Interviewer: The target is an Lrp/AsnC family transcriptional regulator from an unclassified Novosphingobium.

Target sequence: MARHKRLEKLGVITGYRTEIALALIRPSIRVMIEMRLARHSTDDFRHLEMLLREDNRVLEAAEISGKMDYYASLCLRDMNELRDFIDNLTGKAPVIEAVNSFVVLHMAKSPIVPPLE

Starting binder: SEEREAARLRKRAQKVMAKIEEGPSEELEAELKESIVALANFLLKNDSDELEPIFQQAYEMLQRMYEQ

Here is the predicted structure of the unmutated complex.
């Protein structure tokens, strides 16, 4: 370990810690999902919303018009995690009767920060 | 069989990625996308320790191509 002129010579422990943190939080895939519910009660929607709100992998979630009832945007490590996410969500919210998944191939436009500033 | 399909998907993805390493093109980008979609559809239905890393490699390659 003769390369310890690294942090002590520079007095920078933060740089070393930063490299580890980036490796731990790097997302791997973006996925969009649509969900249809078997019932449309206020309690069923509130329960689903709570589950989605509490999961840090969910970046965005919204009730939508059309044939599907709910939308979510996800940031996940891989396809195994996506399958596990869907299985866990439908297990906790059995009112979900159908899920469509869309892996994002290219993000052509990033979310725009509202001009509130 | 699922095993035979997994081997076919792996070979297809690896071949496209190898060609891209030699030189990217719009045609190869389209082939990579098709391979990613096929891998994603398979992995939504099947656990595969073999294909998961192949999917990740192809997906990351596509992201890098858009970053240049």
């Amino acid at each position: 370990m003769a390369r310890h002129k690294r942090l002590e010579k520079l007095g920078v422990i933060t740089g070393y810690r930063t490299e580890i943190a980036l490796a731990l939080i790097r997302p791997s895939i973006r996925v969009m999902i649509e969900m249809r519910l078997a019932r449309h009660s206020t309690d069923d929607f509130r329960h689903l919303e709570m589950l989605l709100r509490e999961d840090n992998r969910v970046l965005e979630a919204a009730e939508i018009s059309g044939k599907m009832d709910y939308y979510a945007s996800l940031c996940l490590r891989d396809m195994n995690e996506l399958r596990d996410f869907i299985d866990n969500l439908t297990g906790k919210a059995p009112v979900i009767e159908a899920v469509n998944s869309f892996v994002v191939l290219h993000m052509a436009k990033s979310p725009i920060v509202p001009p509130l500033e | 069989s699922e095993e035979r399909e997994a081997a076919r998907l792996r070979k297809r993805a690896q071949k496209v990625m190898a060609k891209i390493e030699e030189g990217p093109s719009e045609e190869l980008e389209a082939e990579l996308k098709e391979s990613i979609v096929a891998l994603a559809n398979f992995l939504l239905k099947n656990d595969s320790d073999e294909l998961e890393p192949i999917f990740q490699q192809a997906y990351e390659m596509l992201q890098r191509m858009y970053e240049q």

Designer: All structures and outcomes here are a model's predictions, plausible but not confirmed by measurement.

Interviewer: The first step gives the binder lysine in place of Leu44, serine in place of Gln56 and phenylalanine in place of Tyr66. What happens?

Designer: Leu44 rests against target Met79, Leu82 and Ser101, Gln56 against target Asp78, and Tyr66 against target His106. Predicted binding is far weaker, with no reliable placement of the binder. A charge in that largely hydrophobic patch is a likely cause.

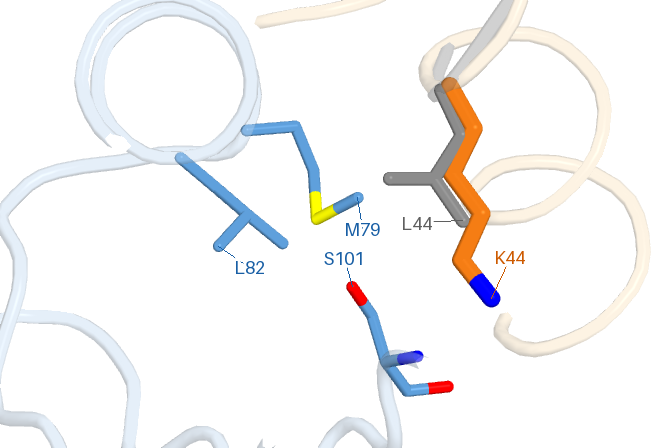
Lysine (orange) in place of binder Leu44 (gray), with target Met79, Leu82 and Ser101 (blue). Each close-up shows one of several predicted models, with close polar atoms joined by dashes; the description keeps to bonds found in a majority of the models.

Interviewer: Back at the start, what about isoleucine in place of Leu43 and glutamate in place of Leu44?

Designer: Both leucines touch target Met79, and Leu43's backbone hydrogen-bonds to target Arg83. The pair scores far below the start and finds no convincing fit. Position 44 may dislike either charge.

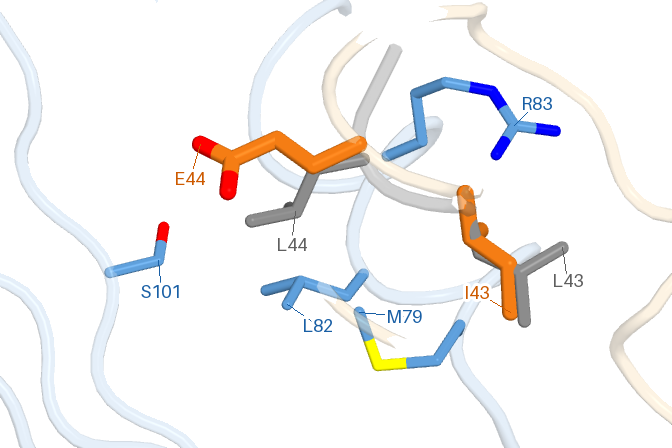
Glutamate in place of Leu44 and isoleucine in place of Leu43, near target Met79 and Arg83.

Interviewer: And isoleucine in place of Val37, with lysine in place of Leu62?

Designer: Val37 grazes target Leu105, while Leu62 sits against it. This is predicted to be very harmful, leaving the binding mode uncertain. Lysine probably makes a poor partner for that leucine.

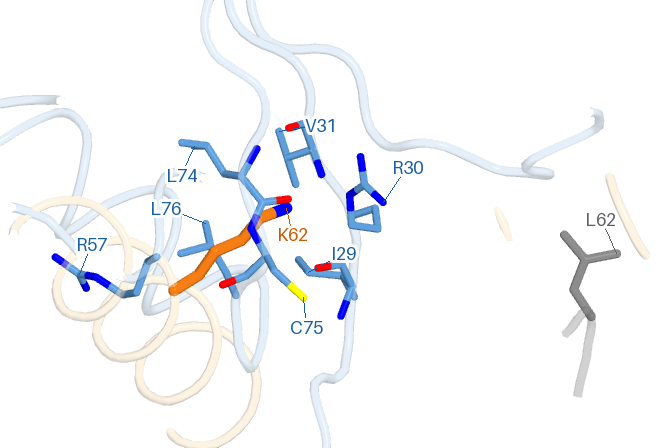
Lysine in place of Leu62, with target Ile29, Arg30 and Val31.

Interviewer: Next come alanine in place of Val37, phenylalanine in place of Leu43 and asparagine in place of Gln63.

Designer: Val37 brushes target Leu105, Gln63 hydrogen-bonds to its backbone, and Leu43 touches target Met79. Predicted binding is weaker. Phenylalanine reaches target Met79, Asn80 and Arg83, but the other two lose contact, perhaps being too short. Binder Ala40 and Glu52 also stop packing against target Met79.

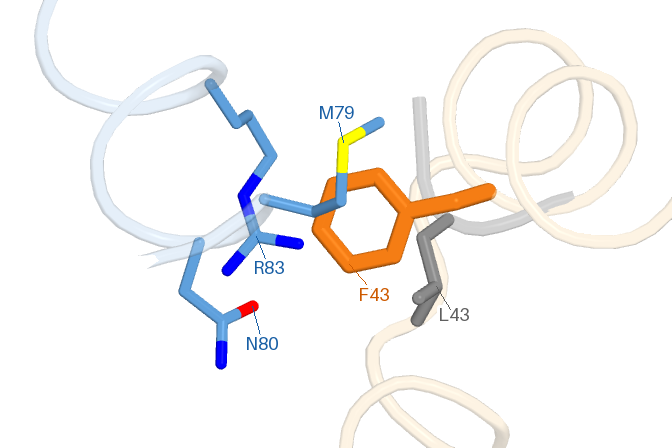
Phenylalanine in place of Leu43, with target Met79, Asn80 and Arg83.

Interviewer: What of glutamine in place of Asp47 and lysine in place of Leu62?

Designer: Asp47, in a loop, forms a salt bridge with target Arg83, and Leu62 meets target Leu105. The variant scores far below the start, without a dependable structure. Lysine at 62 is again a suspect, though not isolated.

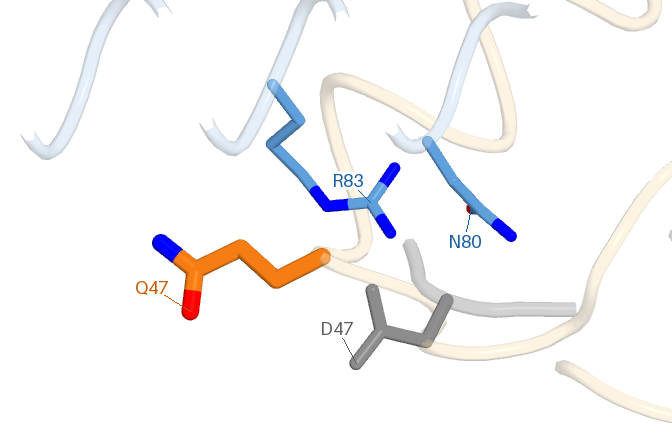
Glutamine in place of Asp47, with target Asn80 and Arg83.

Interviewer: Now serine in place of Val37, glutamine in place of Leu44, histidine in place of Phe55 and lysine in place of Gln56?

Designer: Leu44 and Phe55 share target Met79, Val37 skims target Leu105, and Gln56 meets target Asp78. Predicted binding is much weaker, and the complex is uncertain. Polar side chains presumably cover the methionine poorly.

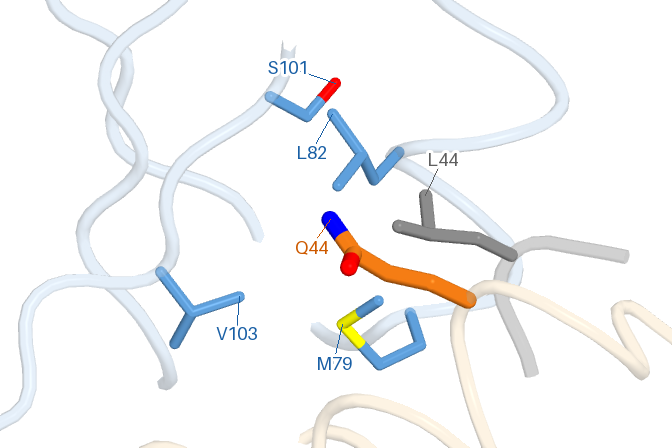
Glutamine in place of Leu44, with target Met79, Leu82 and Val103.

Interviewer: How about glutamine in place of Asn46, tyrosine in place of both Glu52 and Leu62, and histidine in place of Tyr59?

Designer: In that order, the originals touch the target at Arg83 (lightly), Asp78 through Asn80, Leu105, and Ile29 with Val103. The set is predicted to be harmful. Both new tyrosines make contact, but histidine keeps only a hydrogen bond to target Val104's backbone, losing the packing and another bond to target Arg30. That may contribute, as may binder Asp47's lost salt bridge.

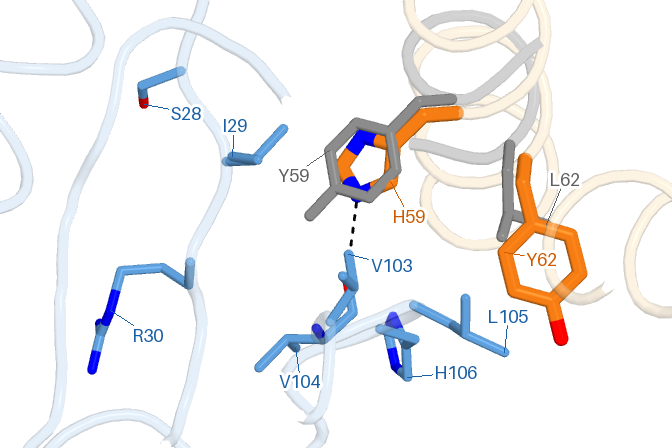
Histidine in place of Tyr59 and tyrosine in place of Leu62, near target Ile29, Val104 and Leu105.

Interviewer: And asparagine in place of Glu52, with glutamine in place of Glu60?

Designer: Glu52 hydrogen-bonds to the backbone of target Met79 and Asn80, but lies beside the negative target Asp78. Glu60 has no steady partner. Predicted binding is stronger, making this the current lead. Asn52 touches only lightly, while Gln60 meets target Pro27 and bonds to target Ser28's backbone. Relieved repulsion, the new contacts or both could explain it.

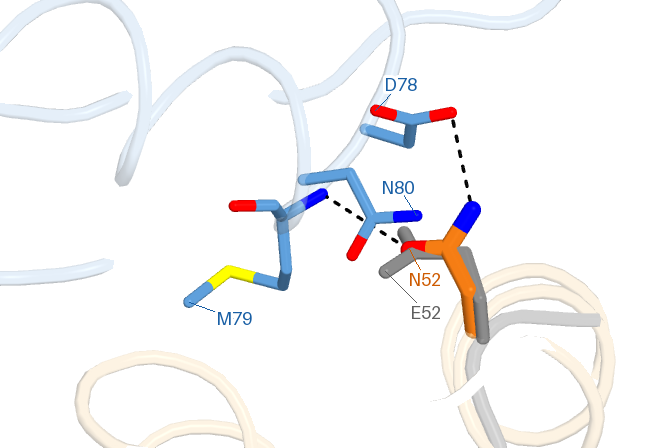
Asparagine in place of Glu52, with target Asp78, Met79 and Asn80.

Interviewer: On that lead, what about tyrosine in place of Phe55, tryptophan in place of Gln56, phenylalanine in place of Leu62 and leucine in place of Tyr66?

Designer: Their respective target partners are Ile29 with Met79, Arg77's backbone, Leu105 and His106. This scores far below the current lead, with no trustworthy arrangement. The larger side chains may crowd the third helix's binding face.

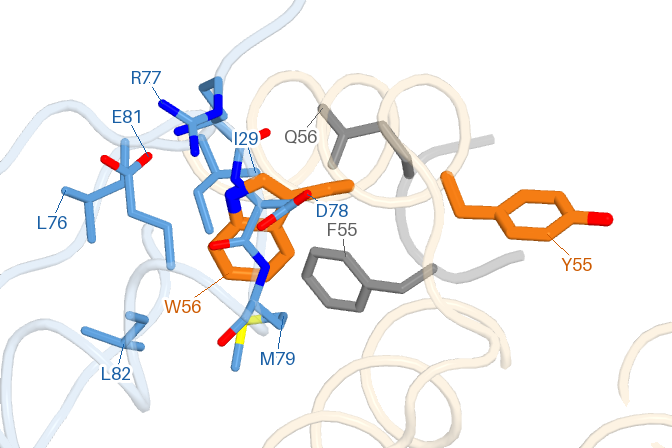
Tryptophan in place of Gln56 and tyrosine in place of Phe55, near target Ile29, Arg77 and Met79.

Interviewer: Serine in place of Lys33 and valine in place of Asn52?

Designer: Lys33 lies against target Leu105, and Asn52 grazes target Met79 and Asn80. Predicted binding is weaker. Valine contacts target Asp78 and Asn80, and binder Asp49 gains a salt bridge, but serine loses the leucine. Lysine's long hydrocarbon stem may be useful there.

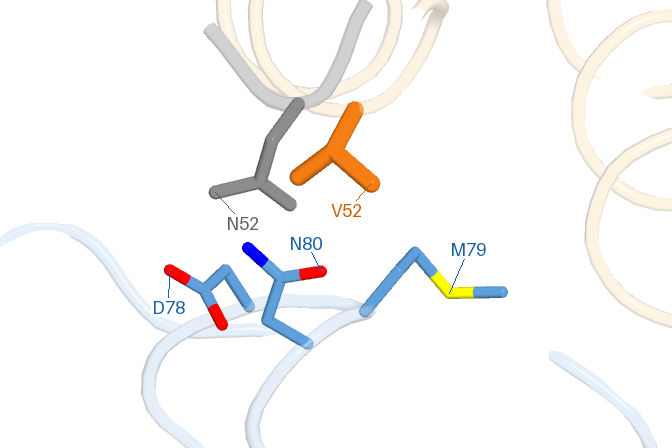
Valine in place of Asn52, with target Asp78, Met79 and Asn80.

Interviewer: What about leucine in place of Lys33 and valine in place of Gln63?

Designer: Both originals engage target Leu105. The mutations are predicted to be very harmful, and no clear docking emerges. Valine cannot supply glutamine's side-chain hydrogen bond and suits helices less well, either of which might matter.

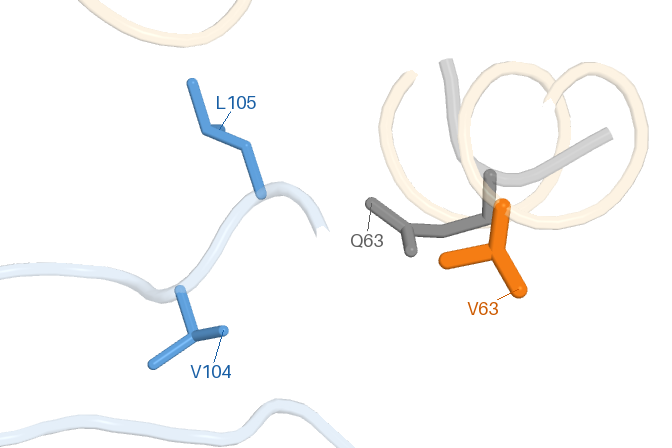
Valine in place of Gln63, with target Val104 and Leu105.

Interviewer: Then glutamate in place of Ala40 and histidine in place of Tyr66?

Designer: Ala40 lightly touches target Met79 and Val103, and Tyr66 leans on target His106. Predicted binding is far weaker, with the binder's position unresolved. Glutamate probably brings unwelcome bulk and charge to a hydrophobic spot.

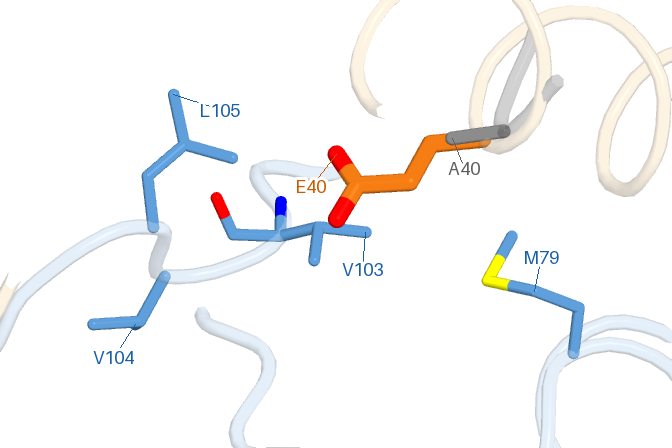
Glutamate in place of Ala40, with target Met79 and Val103.

Interviewer: This step has tryptophan in place of Leu43, phenylalanine in place of Gln63 and threonine in place of Tyr66.

Designer: The originals chiefly meet target Met79, Leu105's backbone and His106. It scores below the current lead. Tryptophan covers target Met79, Leu82 and Arg83 while binder Leu44 loses the first two, suggesting competition for space. Phenylalanine makes no steady contact, and threonine hardly reaches the histidine.

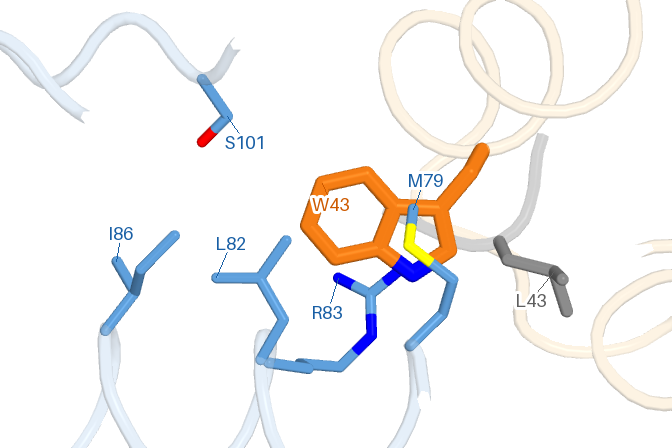
Tryptophan in place of Leu43, with target Met79, Leu82 and Arg83.

Interviewer: And lysine in place of Asp47, with valine in place of Gln56?

Designer: Asp47 pairs with target Arg83, and Gln56 bonds to target Arg77's backbone. The combination is predicted to be helpful and becomes the current lead. Lysine rests against target Arg83, and valine against target Asp78. The salt bridge appears dispensable, but these contacts don't clearly explain the gain.

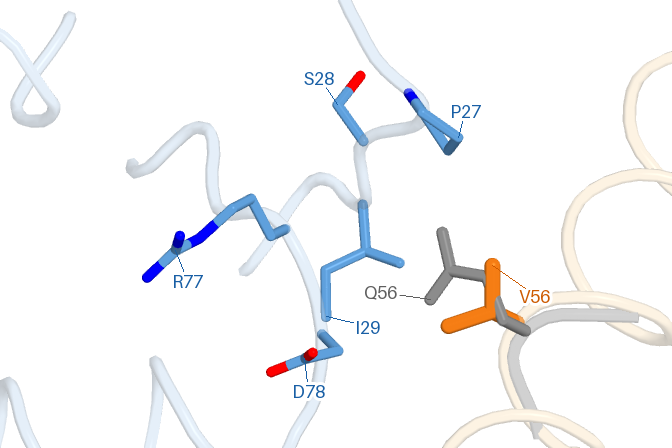
Valine in place of Gln56, with target Pro27, Arg77 and Asp78.

Interviewer: What follows from phenylalanine in place of each of Ala40, Leu44 and Leu62, plus glutamine in place of Lys47?

Designer: Ala40 and Leu44 touch target Met79, Leu62 target Leu105, and Lys47 target Arg83. Predicted binding is much weaker, without a credible complex. Although hydrophobic, the rings are probably too bulky together.

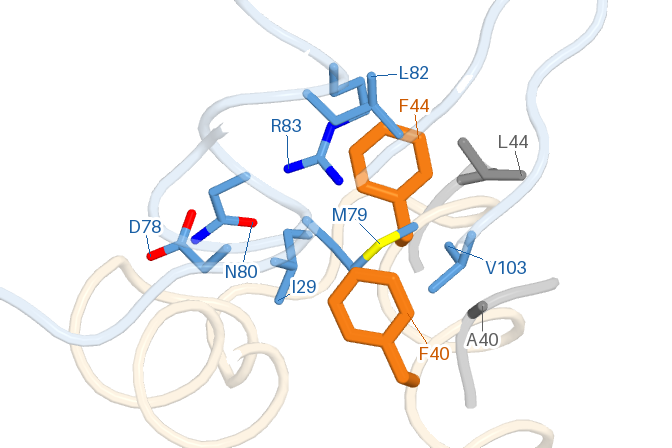
Phenylalanine in place of Leu44 and Ala40, near target Met79, Leu82 and Val103.

Interviewer: Aspartate in place of Glu26, proline in place of Lys47 and tyrosine in place of Asn52?

Designer: Glu26 has no steady partner, Lys47 touches target Arg83, and Asn52 now hydrogen-bonds to target Asp78 and Met79's backbone. This scores below the current lead. Proline keeps the arginine contact, but tyrosine trades those bonds for one to target Asn80. Binder Lys33, Ala40 and Leu43 also lose interactions, suggesting a disturbed fit.

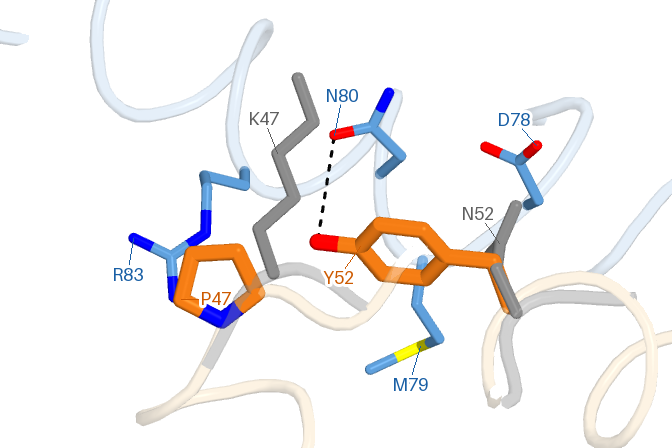
Tyrosine in place of Asn52 and proline in place of Lys47, near target Asp78, Asn80 and Arg83.

Interviewer: What about aspartate in place of Glu26, asparagine in place of Ser48, arginine in place of Pro53 and glutamate in place of Arg64?

Designer: None of the originals steadily touches the target. The variant scores above the current lead and replaces it. Binder Asn48 grazes target Asn80, to which binder Asp49 gains a hydrogen bond. The third helix's start may settle differently, but no single mutation can take credit.

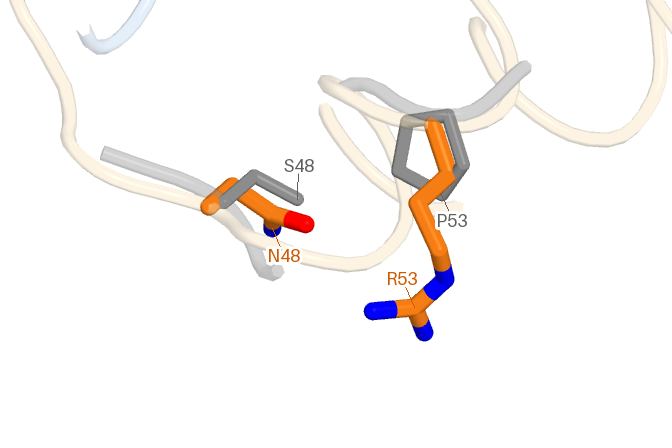
Asparagine in place of Ser48 and arginine in place of Pro53 on the binder.

Interviewer: And alanine in place of both Glu22 and Gln57, with threonine in place of Ser25?

Designer: All lack steady target contacts. The mutations are predicted to be harmless but bring no clear gain, so the current lead stays. The replacements find no partners either, which may be why.

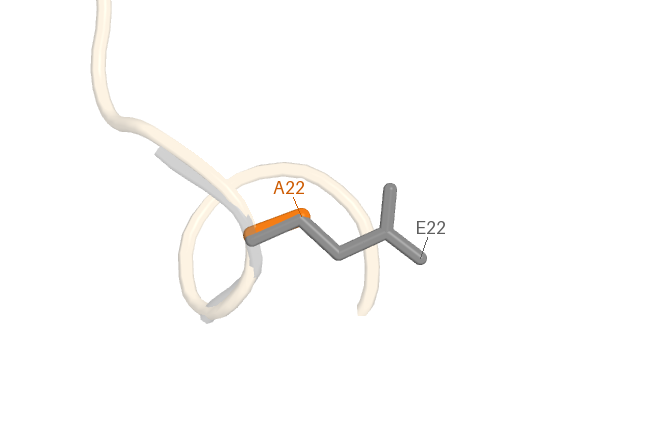
Alanine in place of binder Glu22.

Interviewer: How about isoleucine in place of Glu2, methionine in place of Glu29 and alanine in place of Glu67?

Designer: These binder glutamates have no lasting target contact. Predicted binding is stronger, and this becomes the current lead. The replacements also stay clear. The backbone hydrogen bond to target Arg83 passes from binder Leu43 to Leu44, and binder Lys47 loses its contact, none of which obviously explains the gain.

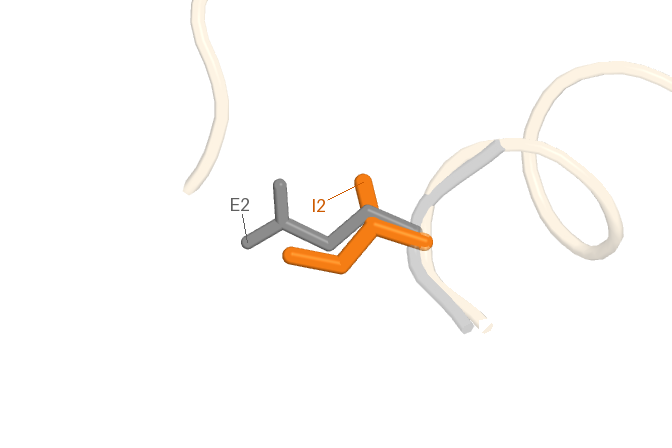
Isoleucine in place of binder Glu2.

Interviewer: Which design comes out best?

Designer: That one, which scores far above the start and has a confidently predicted interface. It carries forward Asn52, Gln60, Lys47, Val56, Asp26, Asn48, Arg53, Glu64, Ile2, Met29 and Ala67.

Final binder: SIEREAARLRKRAQKVMAKIEEGPSDELMAELKESIVALANFLLKNKNDELNRIFVQAYQMLQEMYAQ

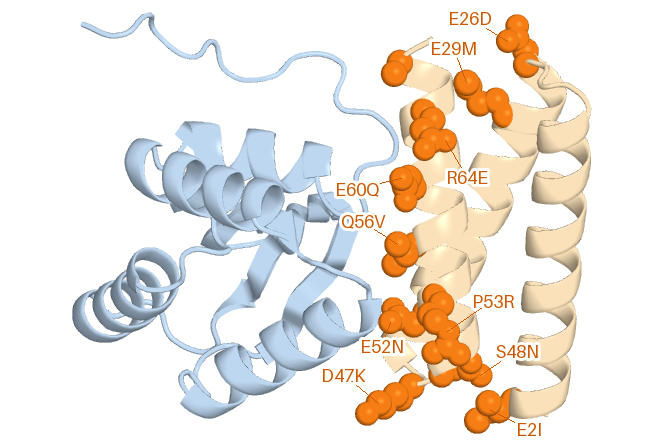
The final complex, with the target pale blue, the binder pale orange and side chains changed from the start as orange spheres.

Interviewer: So what does this target want from a binder?

Designer: The predictions favor closely fitted hydrophobic cover in two places. Binder Ala40, Leu43, Leu44 and Phe55 surround target Met79, while binder Lys33, Ile36, Val37 and Leu62 surround target Leu105. Binder Tyr59 and Gln63 provide the reach to hydrogen-bond to the target's backbone, and binder Tyr66 lays an aromatic side chain against target His106. Beside target Asp78, the favored design has compact, neutral residues: asparagine at 52 and valine at 56.

The predictions argue against charge or large rings at binder positions 40, 44 and 62, aromatics at 43, and shorter side chains at 33, 59 and 63. Since the mutations always come in groups, each preference remains an inference.